# Mutating an antibody against Synechocystis slr1513

The target was the membrane-associated protein slr1513 from Synechocystis sp.

Target sequence: AKPANKLVIVTEKILLKKIAKIIDESGAKGYTVMNTGGKGSRNVRSSGQPNTSDIEANIKFEILTETREMAEEIADRVAVKYFNDYAGIIYICSAEVLYGHTFCGPEGC

Starting antibody Fv, with heavy (HC) and light (LC) chains each numbered sequentially: VH: EVQLVQSGAEVKKPGSSVKVSCKASGGTFSNYAFSWVRQAPGQGLEWMGGISLLFGRTNYAQKFQGRVTITADESTSTAYMELSSLRSEDTAVYYCARSGGIFSLDAGSWGQGTLVTVSS VL: NFMLTQPHSVSESPGKTVTISCTRSSGIRVLPAIYWYQQRPGSAPTTVIYRDDKRSSGVPDRFSGSIDSSSNSASLTISGLKTEDEADYYCQSFRLWRFYVVFGGGTKLTVL

Co-folded model of the target and the binder:
Amino acid sequence: AKPANKLVIVTEKILLKKIAKIIDESGAKGYTVMNTGGKGSRNVRSSGQPNTSDIEANIKFEILTETREMAEEIADRVAVKYFNDYAGIIYICSAEVLYGHTFCGPEGC
Amino acid sequence: EVQLVQSGAEVKKPGSSVKVSCKASGGTFSNYAFSWVRQAPGQGLEWMGGISLLFGRTNYAQKFQGRVTITADESTSTAYMELSSLRSEDTAVYYCARSGGIFSLDAGSWGQGTLVTVSS
Amino acid sequence: NFMLTQPHSVSESPGKTVTISCTRSSGIRVLPAIYWYQQRPGSAPTTVIYRDDKRSSGVPDRFSGSIDSSSNSASLTISGLKTEDEADYYCQSFRLWRFYVVFGGGTKLTVL
Repeated sequence: AKPANKLVIVTEKILLKKIAKIIDESGAKGYTVMNTGGKGSRNVRSSGQPNTSDIEANIKFEILTETREMAEEIADRVAVKYFNDYAGIIYICSAEVLYGHTFCGPEGC
Repeated sequence: EVQLVQSGAEVKKPGSSVKVSCKASGGTFSNYAFSWVRQAPGQGLEWMGGISLLFGRTNYAQKFQGRVTITADESTSTAYMELSSLRSEDTAVYYCARSGGIFSLDAGSWGQGTLVTVSS
Repeated sequence: NFMLTQPHSVSESPGKTVTISCTRSSGIRVLPAIYWYQQRPGSAPTTVIYRDDKRSSGVPDRFSGSIDSSSNSASLTISGLKTEDEADYYCQSFRLWRFYVVFGGGTKLTVL
């Protein structure tokens, strides 16, 4: 198994392309994105009002990084550029990659 | 916008300490981060450390670890930097700066600078 | 941590355009944000560009900032150069979570 950091970004769907650009520019090997819904106190800021009828108004990115520094720098850029104007949360989890050619490379995990 | 006014110039002897103040006006003090930056004669800007008021966190550049203490008083909207065990190499202009970051939407601002001269 | 490298000096004639670079030495290719400061002799620095490309209040629109992520660098561009633009210019970035600030070494702009 190869240890990894899982960077998780949950934020407004309108930011999908902008955040994907930051991830690509970071040199991260890839990410998963999914539509999500939820409730948080910060969702009020993006639309000016709560909107419970848009159950899938959010996206969730999951980015695996080899170093914590890479996860933190991606997080810093996203927060600095967007989180004063858009609702969101960022957290990092520990992970172990058992399989994954893109992350582990030709030598394997 | 936010104005930062620092305490006046000081002349100090080697081995002593100096405490420089930086009073902020025109903003919401508790949402900012403050940095202390010094500039020796003819030299560039050197970050000494800073304080994030929202998170209650303080960090210092490695060079100054153990000699610098940075604090803030929210009731007076004043940040402080104390540098101990002064040497002649510590002669510099000391600036406070309100740094940009996640909780600041503006350009930040700089104090006018405080000349600290260390001589025998 | 990382370093920011600037040219020591640049010069150009009035009315022309100058670009001052700021390059991260190594590491992640995306900078969190870039700030640019102008410092005239004997004066405190003042912010001219914040958050990569935003001008501070009162800064003429002939000052602009840009980012080139492919080269891990930022640029300050001053068009229509005037003698009053002669100053030292510093770039700055940071790590937000780690709460650590990095300044470039500074660039002396001479307007001849």

All structures and binding outcomes described here came from computational prediction rather than measurement.

## Step 1: HC I102Y/LC A33G

HC I102Y in CDR-H3, paired with LC A33G in CDR-L1, left predicted affinity about the same. The isoleucine had no stable contact, whereas the larger tyrosine reached target A79 (residues without HC or LC belong to the target). LC position 33 only grazed R77 and V80, with or without its methyl group.

New contacts elsewhere included a backbone hydrogen bond from HC S104 to N84, but LC P32 lost its own to R77. Gains and losses may have cancelled, and the starting design was kept.

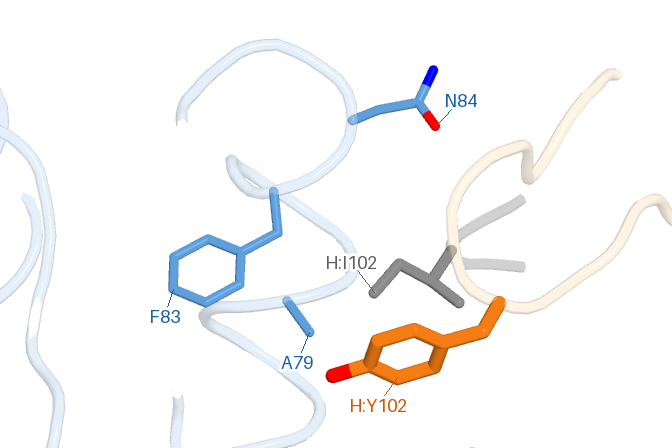
HC I102Y with target A79, F83 and N84, showing the old side chain in gray, the new one in orange and target residues in blue. Each close-up shows one of several predicted models, with close polar atoms joined by dashes; the discussion ignores those that don't recur across predictions.

## Step 2: HC I102Y/HC F103V

The neighboring CDR-H3 mutations HC I102Y/HC F103V were neutral in the calculation and were not kept. This time the tyrosine found no lasting partner. The valine brushed N84, where the phenylalanine had made no consistent contact, and LC L96 settled against V80. The mutated side chains thus added little to the interface.

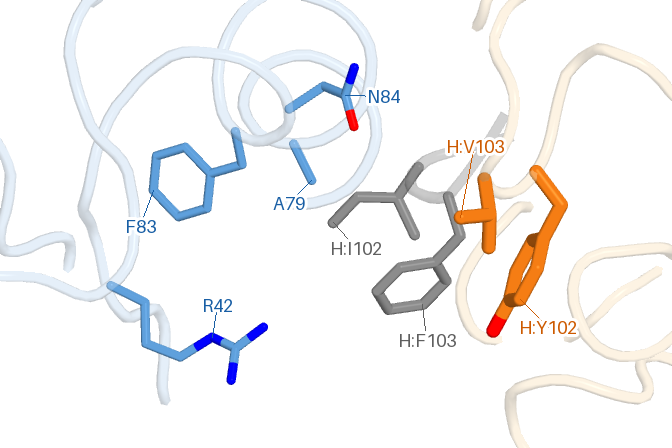
HC I102Y/HC F103V with target R42, A79, F83 and N84.

## Step 3: HC F103V

On its own, HC F103V was expected to reduce affinity. The smaller side chain did reach A79 and V80, and LC A33 and LC R51 also closed in on V80. However, LC L31 and LC P32 both lost backbone hydrogen bonds to R77, and the proline left D76. The extra nonpolar contact apparently did not repay a looser CDR-L1, so the starting design stayed.

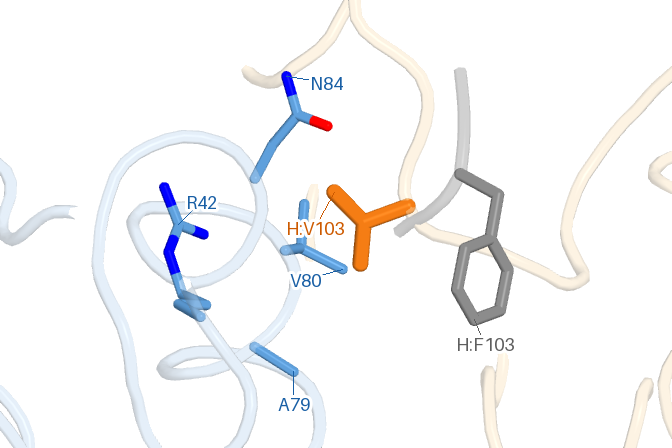
HC F103V with target R42, A79, V80 and N84.

## Step 4: HC F103V/LC F99M

Combining HC F103V with LC F99M in CDR-L3 was slightly favored by the calculation, and this became the best design so far. Neither position held a steady target contact before or after. Nearby, LC W97 gained packing against A75 and I92, while LC R24 and LC R95 lost salt bridges to E73 and LC L31 lost its bond to R77.

Comparison with step 3 points to the methionine as the helpful difference. Its flexible chain may have let CDR-L3 settle differently.

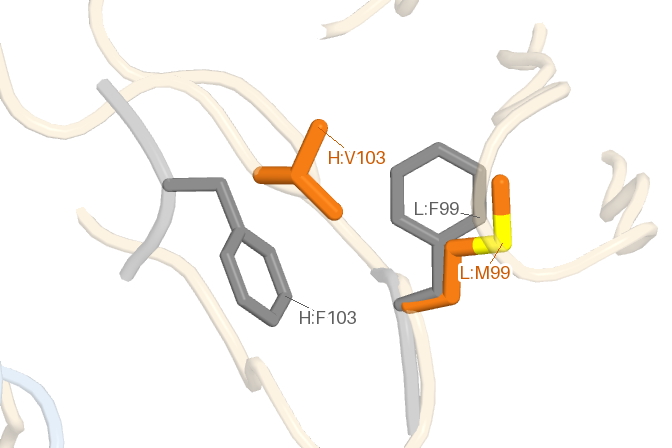
HC F103V/LC F99M, with the old binder overlaid on the new pose and no target residue near enough to draw.

## Step 5: LC I28R/LC L31Y

Predicted affinity hardly moved with LC I28R/LC L31Y, both in CDR-L1. Unlike the isoleucine, the long arginine reached the target, lying against E25 and hydrogen bonding to the backbone of D24 and E25. The tyrosine only skimmed R77, as the leucine had. LC W97 lost its contacts with A75 and I92, perhaps offsetting the new bonds, which often yield little where water competes for them. The pair was dropped.

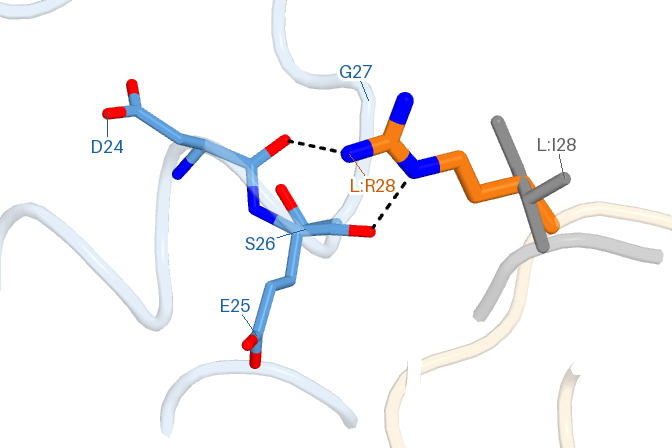
LC I28R with target D24, E25, S26 and G27.

## Step 6: LC V30S/LC W97I

The calculation strongly disfavored LC V30S/LC W97I, which altered CDR-L1 and CDR-L3. No reliable binding pose emerged, leaving only the old contacts as clues. The valine had rested on R77, while the tryptophan had covered E72, A75 and I92 and made a backbone hydrogen bond to D76. Shrinking both probably removed too much packing surface, though the blame could not be divided.

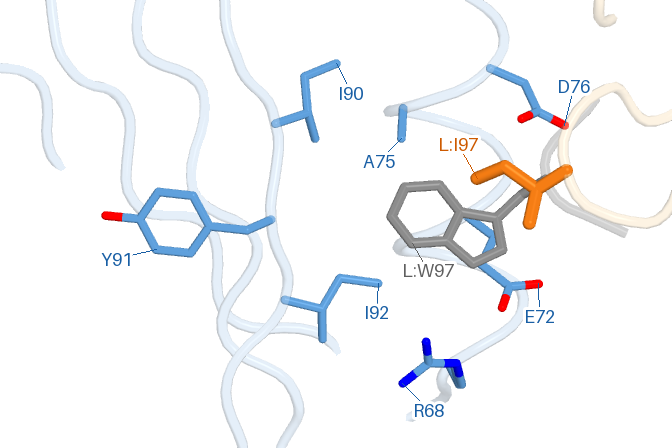
LC W97I with target residues including E72, A75, D76 and I92.

## Step 7: LC V30G/LC A33T

LC V30G/LC A33T was expected to reduce affinity, with some uncertainty, and was set aside. Glycine retained only a glancing contact with E25 and R77, while threonine pressed on V80 more than alanine had. The antibody shifted, and LC P32 lost its hold on D76, R77 and V80. Either the missing valine side chain or the added bulk beside the proline could have unseated the loop.

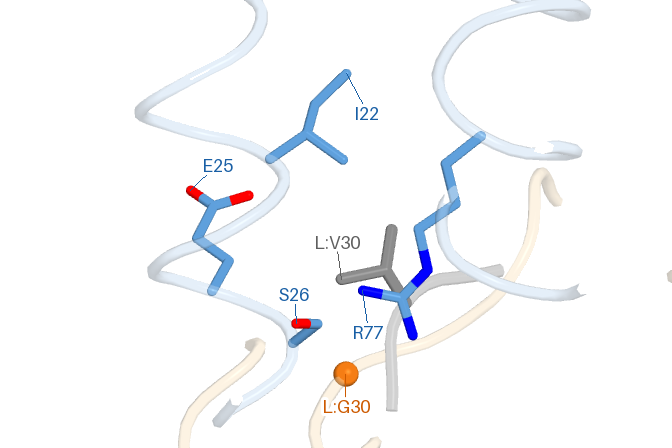
LC V30G with target I22, E25, S26 and R77.

## Step 8: LC L31Y/LC R95N

A large drop in affinity was predicted for LC L31Y/LC R95N, and the complex could not be modelled with confidence. In CDR-L3, LC R95 had lain against E73 and formed a salt bridge with D76. Asparagine has neither the reach nor the charge to serve that acidic patch in the same way. Since LC L31Y had been tolerated in step 5, losing the arginine was the likelier cause, although it was not tested alone.

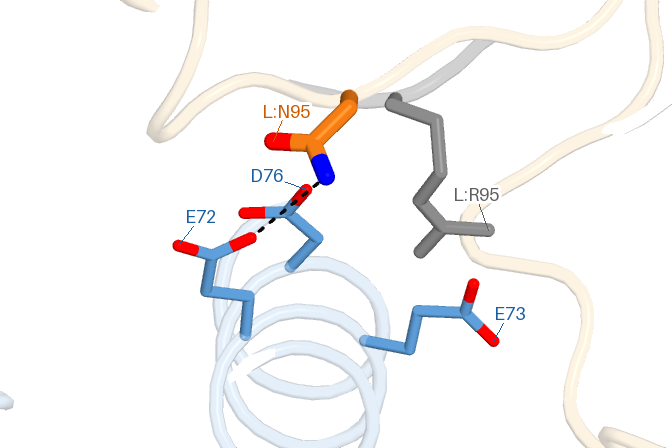
LC R95N with target E72, E73 and D76.

## Step 9: HC I102Y

Added alone to the step 4 design, HC I102Y was disfavored by the calculation. Neither isoleucine nor tyrosine engaged the target steadily, suggesting an indirect effect. HC V103 gained contact with V80, and LC R24 formed salt bridges with E69 and E73. Against that, HC L105 left V80 and LC P32 left both D76 and V80, losses that may have mattered more.

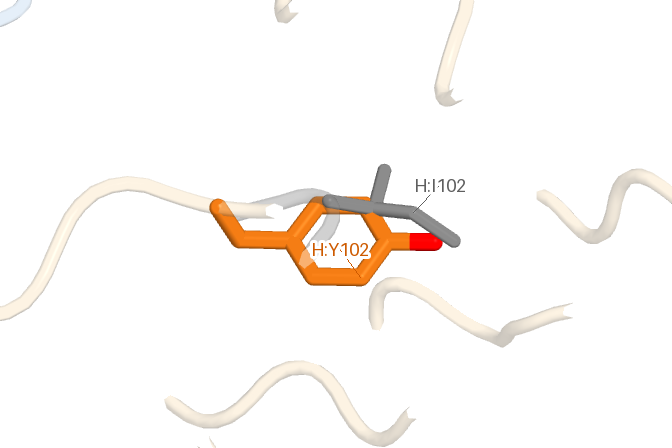
HC I102Y, with no target residue close enough to show.

## Step 10: HC N31K

HC N31K in CDR-H1 made no appreciable difference to predicted affinity and was not adopted. It added a positive charge, but neither the old nor the new residue had a stable target partner. Elsewhere, HC V103 gained packing on V80 and N84, while HC L105 and LC P32 gave up contacts, apparently an even trade.

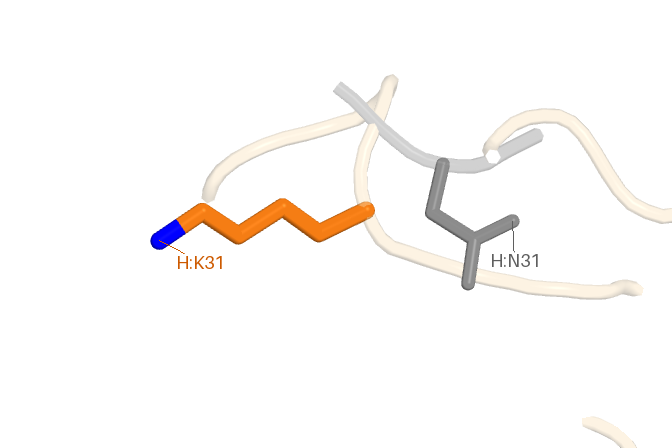
HC N31K, with no target residue within drawing range.

## Step 11: HC N31K/HC I102Y

Together, HC N31K/HC I102Y were expected to enhance affinity, and both joined the best design so far. The lysine still made no steady contact, but HC Y102 and HC V103 now each formed a backbone hydrogen bond to N84, in a target loop. The valine also packed against A79 and N84, although HC L105 and LC P32 lost some packing.

Neither mutation had helped alone in this background, so the gain belonged to the pair. Better placement of the CDR-H3 backbone is a plausible reason, but the contacts did not explain the lysine's role.

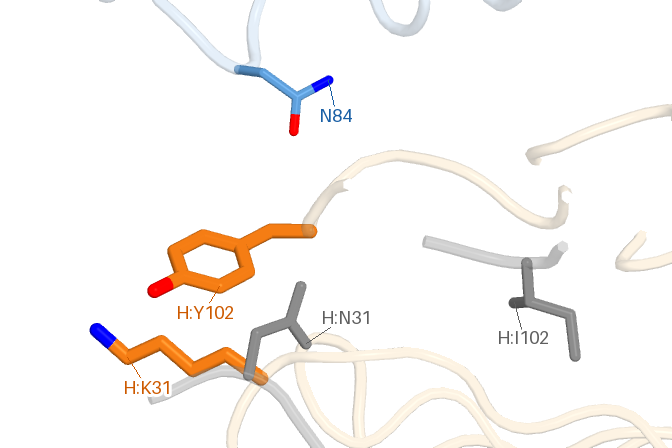
HC N31K/HC I102Y with target N84, the old binder overlaid on the new pose.

## Step 12: HC A107F

The calculation was indifferent to HC A107F in CDR-H3. The phenyl ring found no more of a foothold than the alanine had, and a hydrophobic group usually pays only when buried. LC P32 regained packing on D76 and V80, while LC R95 lost its contacts with E73. The step 11 design remained in place.

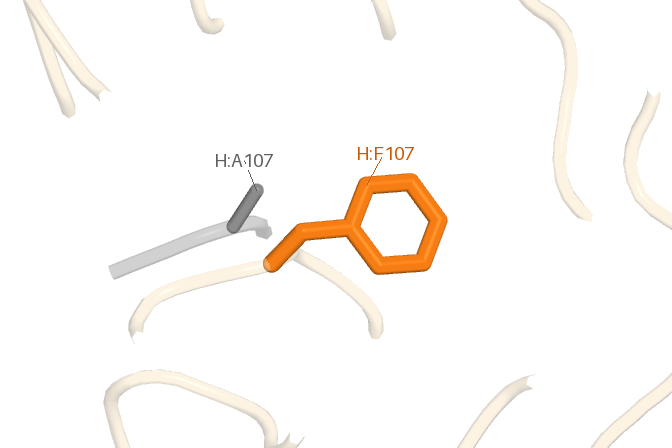
HC A107F, with no target residue near enough to appear.

## Step 13: LC V30L

LC V30L was favored by the calculation and was carried forward. Valine had touched S26 and R77. Leucine, one carbon larger, kept both and extended to E73 and I74, while LC P32 recovered its packing on D76 and V80.

As a single mutation, this gave a clean comparison. Leucine seemed to fill the space between two helical stretches of the target more fully, meeting I74 and probably the nonpolar stems of the charged residues.

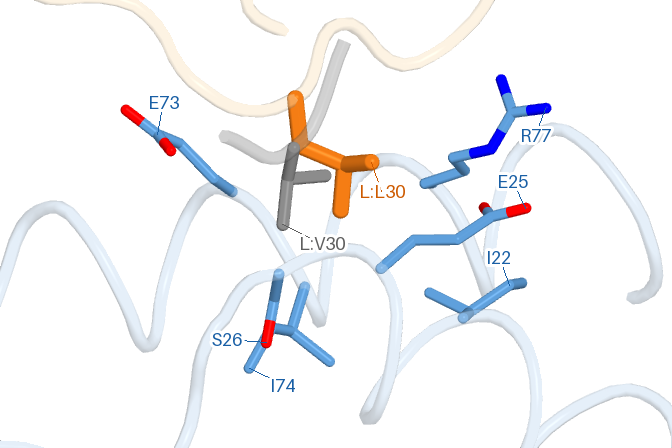
LC V30L with target I22, E25, S26, E73, I74 and R77.

## Step 14: LC P32L/LC R98N

LC P32L/LC R98N was expected to reduce affinity sharply, and it yielded no trustworthy pose. The proline had sat against D76 and V80, with its backbone bonded to R77. The CDR-L3 arginine had formed a salt bridge with E72, despite lying near the like-charged R68. Losing the proline's rigidity, the charge pair or both could account for the result.

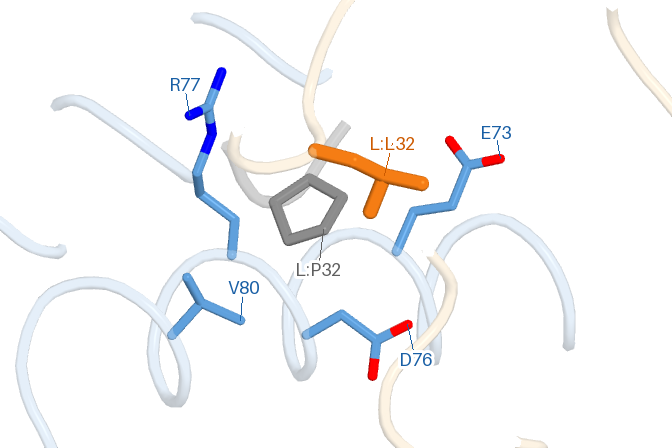
LC P32L with target E73, D76, R77 and V80.

## Step 15: HC V103F/LC L30V

Restoring two starting residues through HC V103F/LC L30V was disfavored by the calculation. The phenylalanine kept A79 and the backbone bond to N84, trading its packing on N84 for F83. The shorter LC V30 no longer packed against R77, and LC P32 lost D76, R77 and V80. This agreed with the preference for leucine in step 13, though the phenylalanine may also have contributed.

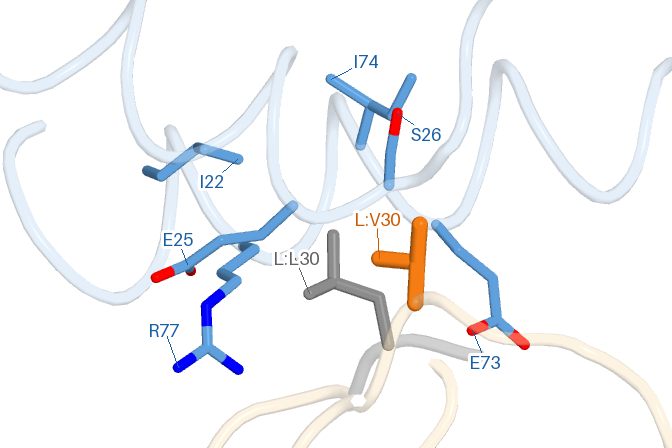
LC L30V with target I22, E25, S26, E73, I74 and R77.

## Step 16: HC V103S/LC W97F

With HC V103S/LC W97F, expected affinity was essentially unchanged, and the step 13 design was retained. Serine gave up packing on A79 and N84, and phenylalanine gave up E72, but their respective backbone bonds to N84 and D76 survived. HC Y102 picked up A79 and F83. The preserved bonds and the tyrosine's new contacts may have compensated for the smaller side chains.

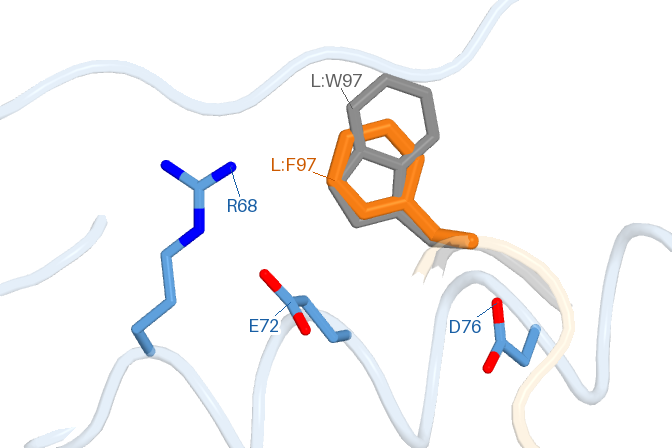
LC W97F with target R68, E72 and D76.

## Step 17: LC L30S/LC A33S

Two serines in CDR-L1, LC L30S/LC A33S, were heavily disfavored by the calculation. LC S30 hydrogen bonded to E73 and R77 but lost the leucine's packing on S26, E73 and I74. LC S33 merely grazed V80, and LC P32 again lost its three partners. Polar bonds appeared to be a poor substitute for nonpolar bulk here, although the two mutations were not separated.

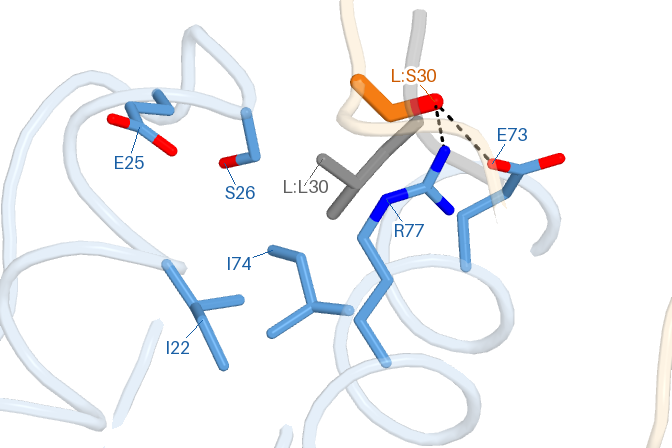
LC L30S with target I22, E25, S26, E73, I74 and R77.

## The final design

The best design overall came from step 13 and carried HC N31K/I102Y/F103V and LC V30L/F99M. Together, these mutations were expected to enhance affinity greatly over the start, and the interface was modelled with confidence.

Final sequence: VH: EVQLVQSGAEVKKPGSSVKVSCKASGGTFSKYAFSWVRQAPGQGLEWMGGISLLFGRTNYAQKFQGRVTITADESTSTAYMELSSLRSEDTAVYYCARSGGYVSLDAGSWGQGTLVTVSS VL: NFMLTQPHSVSESPGKTVTISCTRSSGIRLLPAIYWYQQRPGSAPTTVIYRDDKRSSGVPDRFSGSIDSSSNSASLTISGLKTEDEADYYCQSFRLWRMYVVFGGGTKLTVL

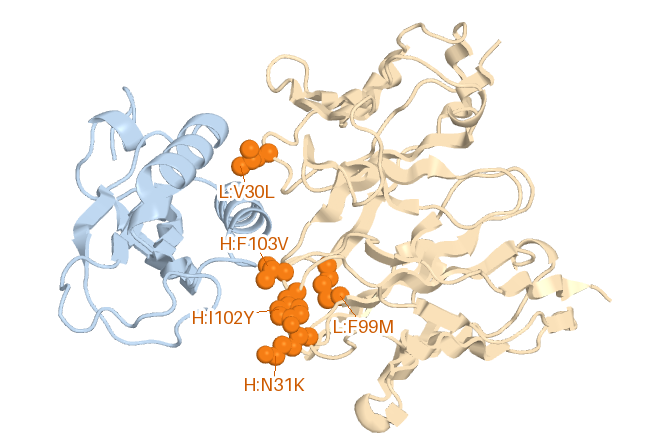
The whole final complex, with the target in pale blue, the binder in pale orange and side chains that differ from the start as orange spheres.

## What this target wants from a binder

The predictions favored an interface carried mostly by the light chain. In CDR-L1, they preferred leucine at LC 30, lodged among S26, E73, I74 and R77. Valine did less well, and every design with serine or glycine there fell behind or probably did, always alongside a second mutation. LC P32 covered D76 and V80, while R77 was held by the loop's backbone and a salt bridge from LC D52.

In CDR-L3, the favored designs met acidic E72 and E73 with LC R98 and LC R95, bonded to D76 through the backbone of LC L96 and LC W97, and covered V80 with nonpolar LC F94 and LC L96. An aromatic residue at LC 97 appeared suitable, since a pair containing phenylalanine was tolerated and one containing isoleucine was not.

From the heavy chain, the calculation favored backbone hydrogen bonds between HC 102–103 and N84. Tyrosine and valine served there, but their value depended on accompanying mutations, so they are best judged in combination.

The predictions argued against shrinking LC 30 and, on the evidence of paired mutations, against replacing LC P32 or the CDR-L3 arginines. Extra hydrogen bonds at the rim and bulk that never reached the target brought no predicted gain.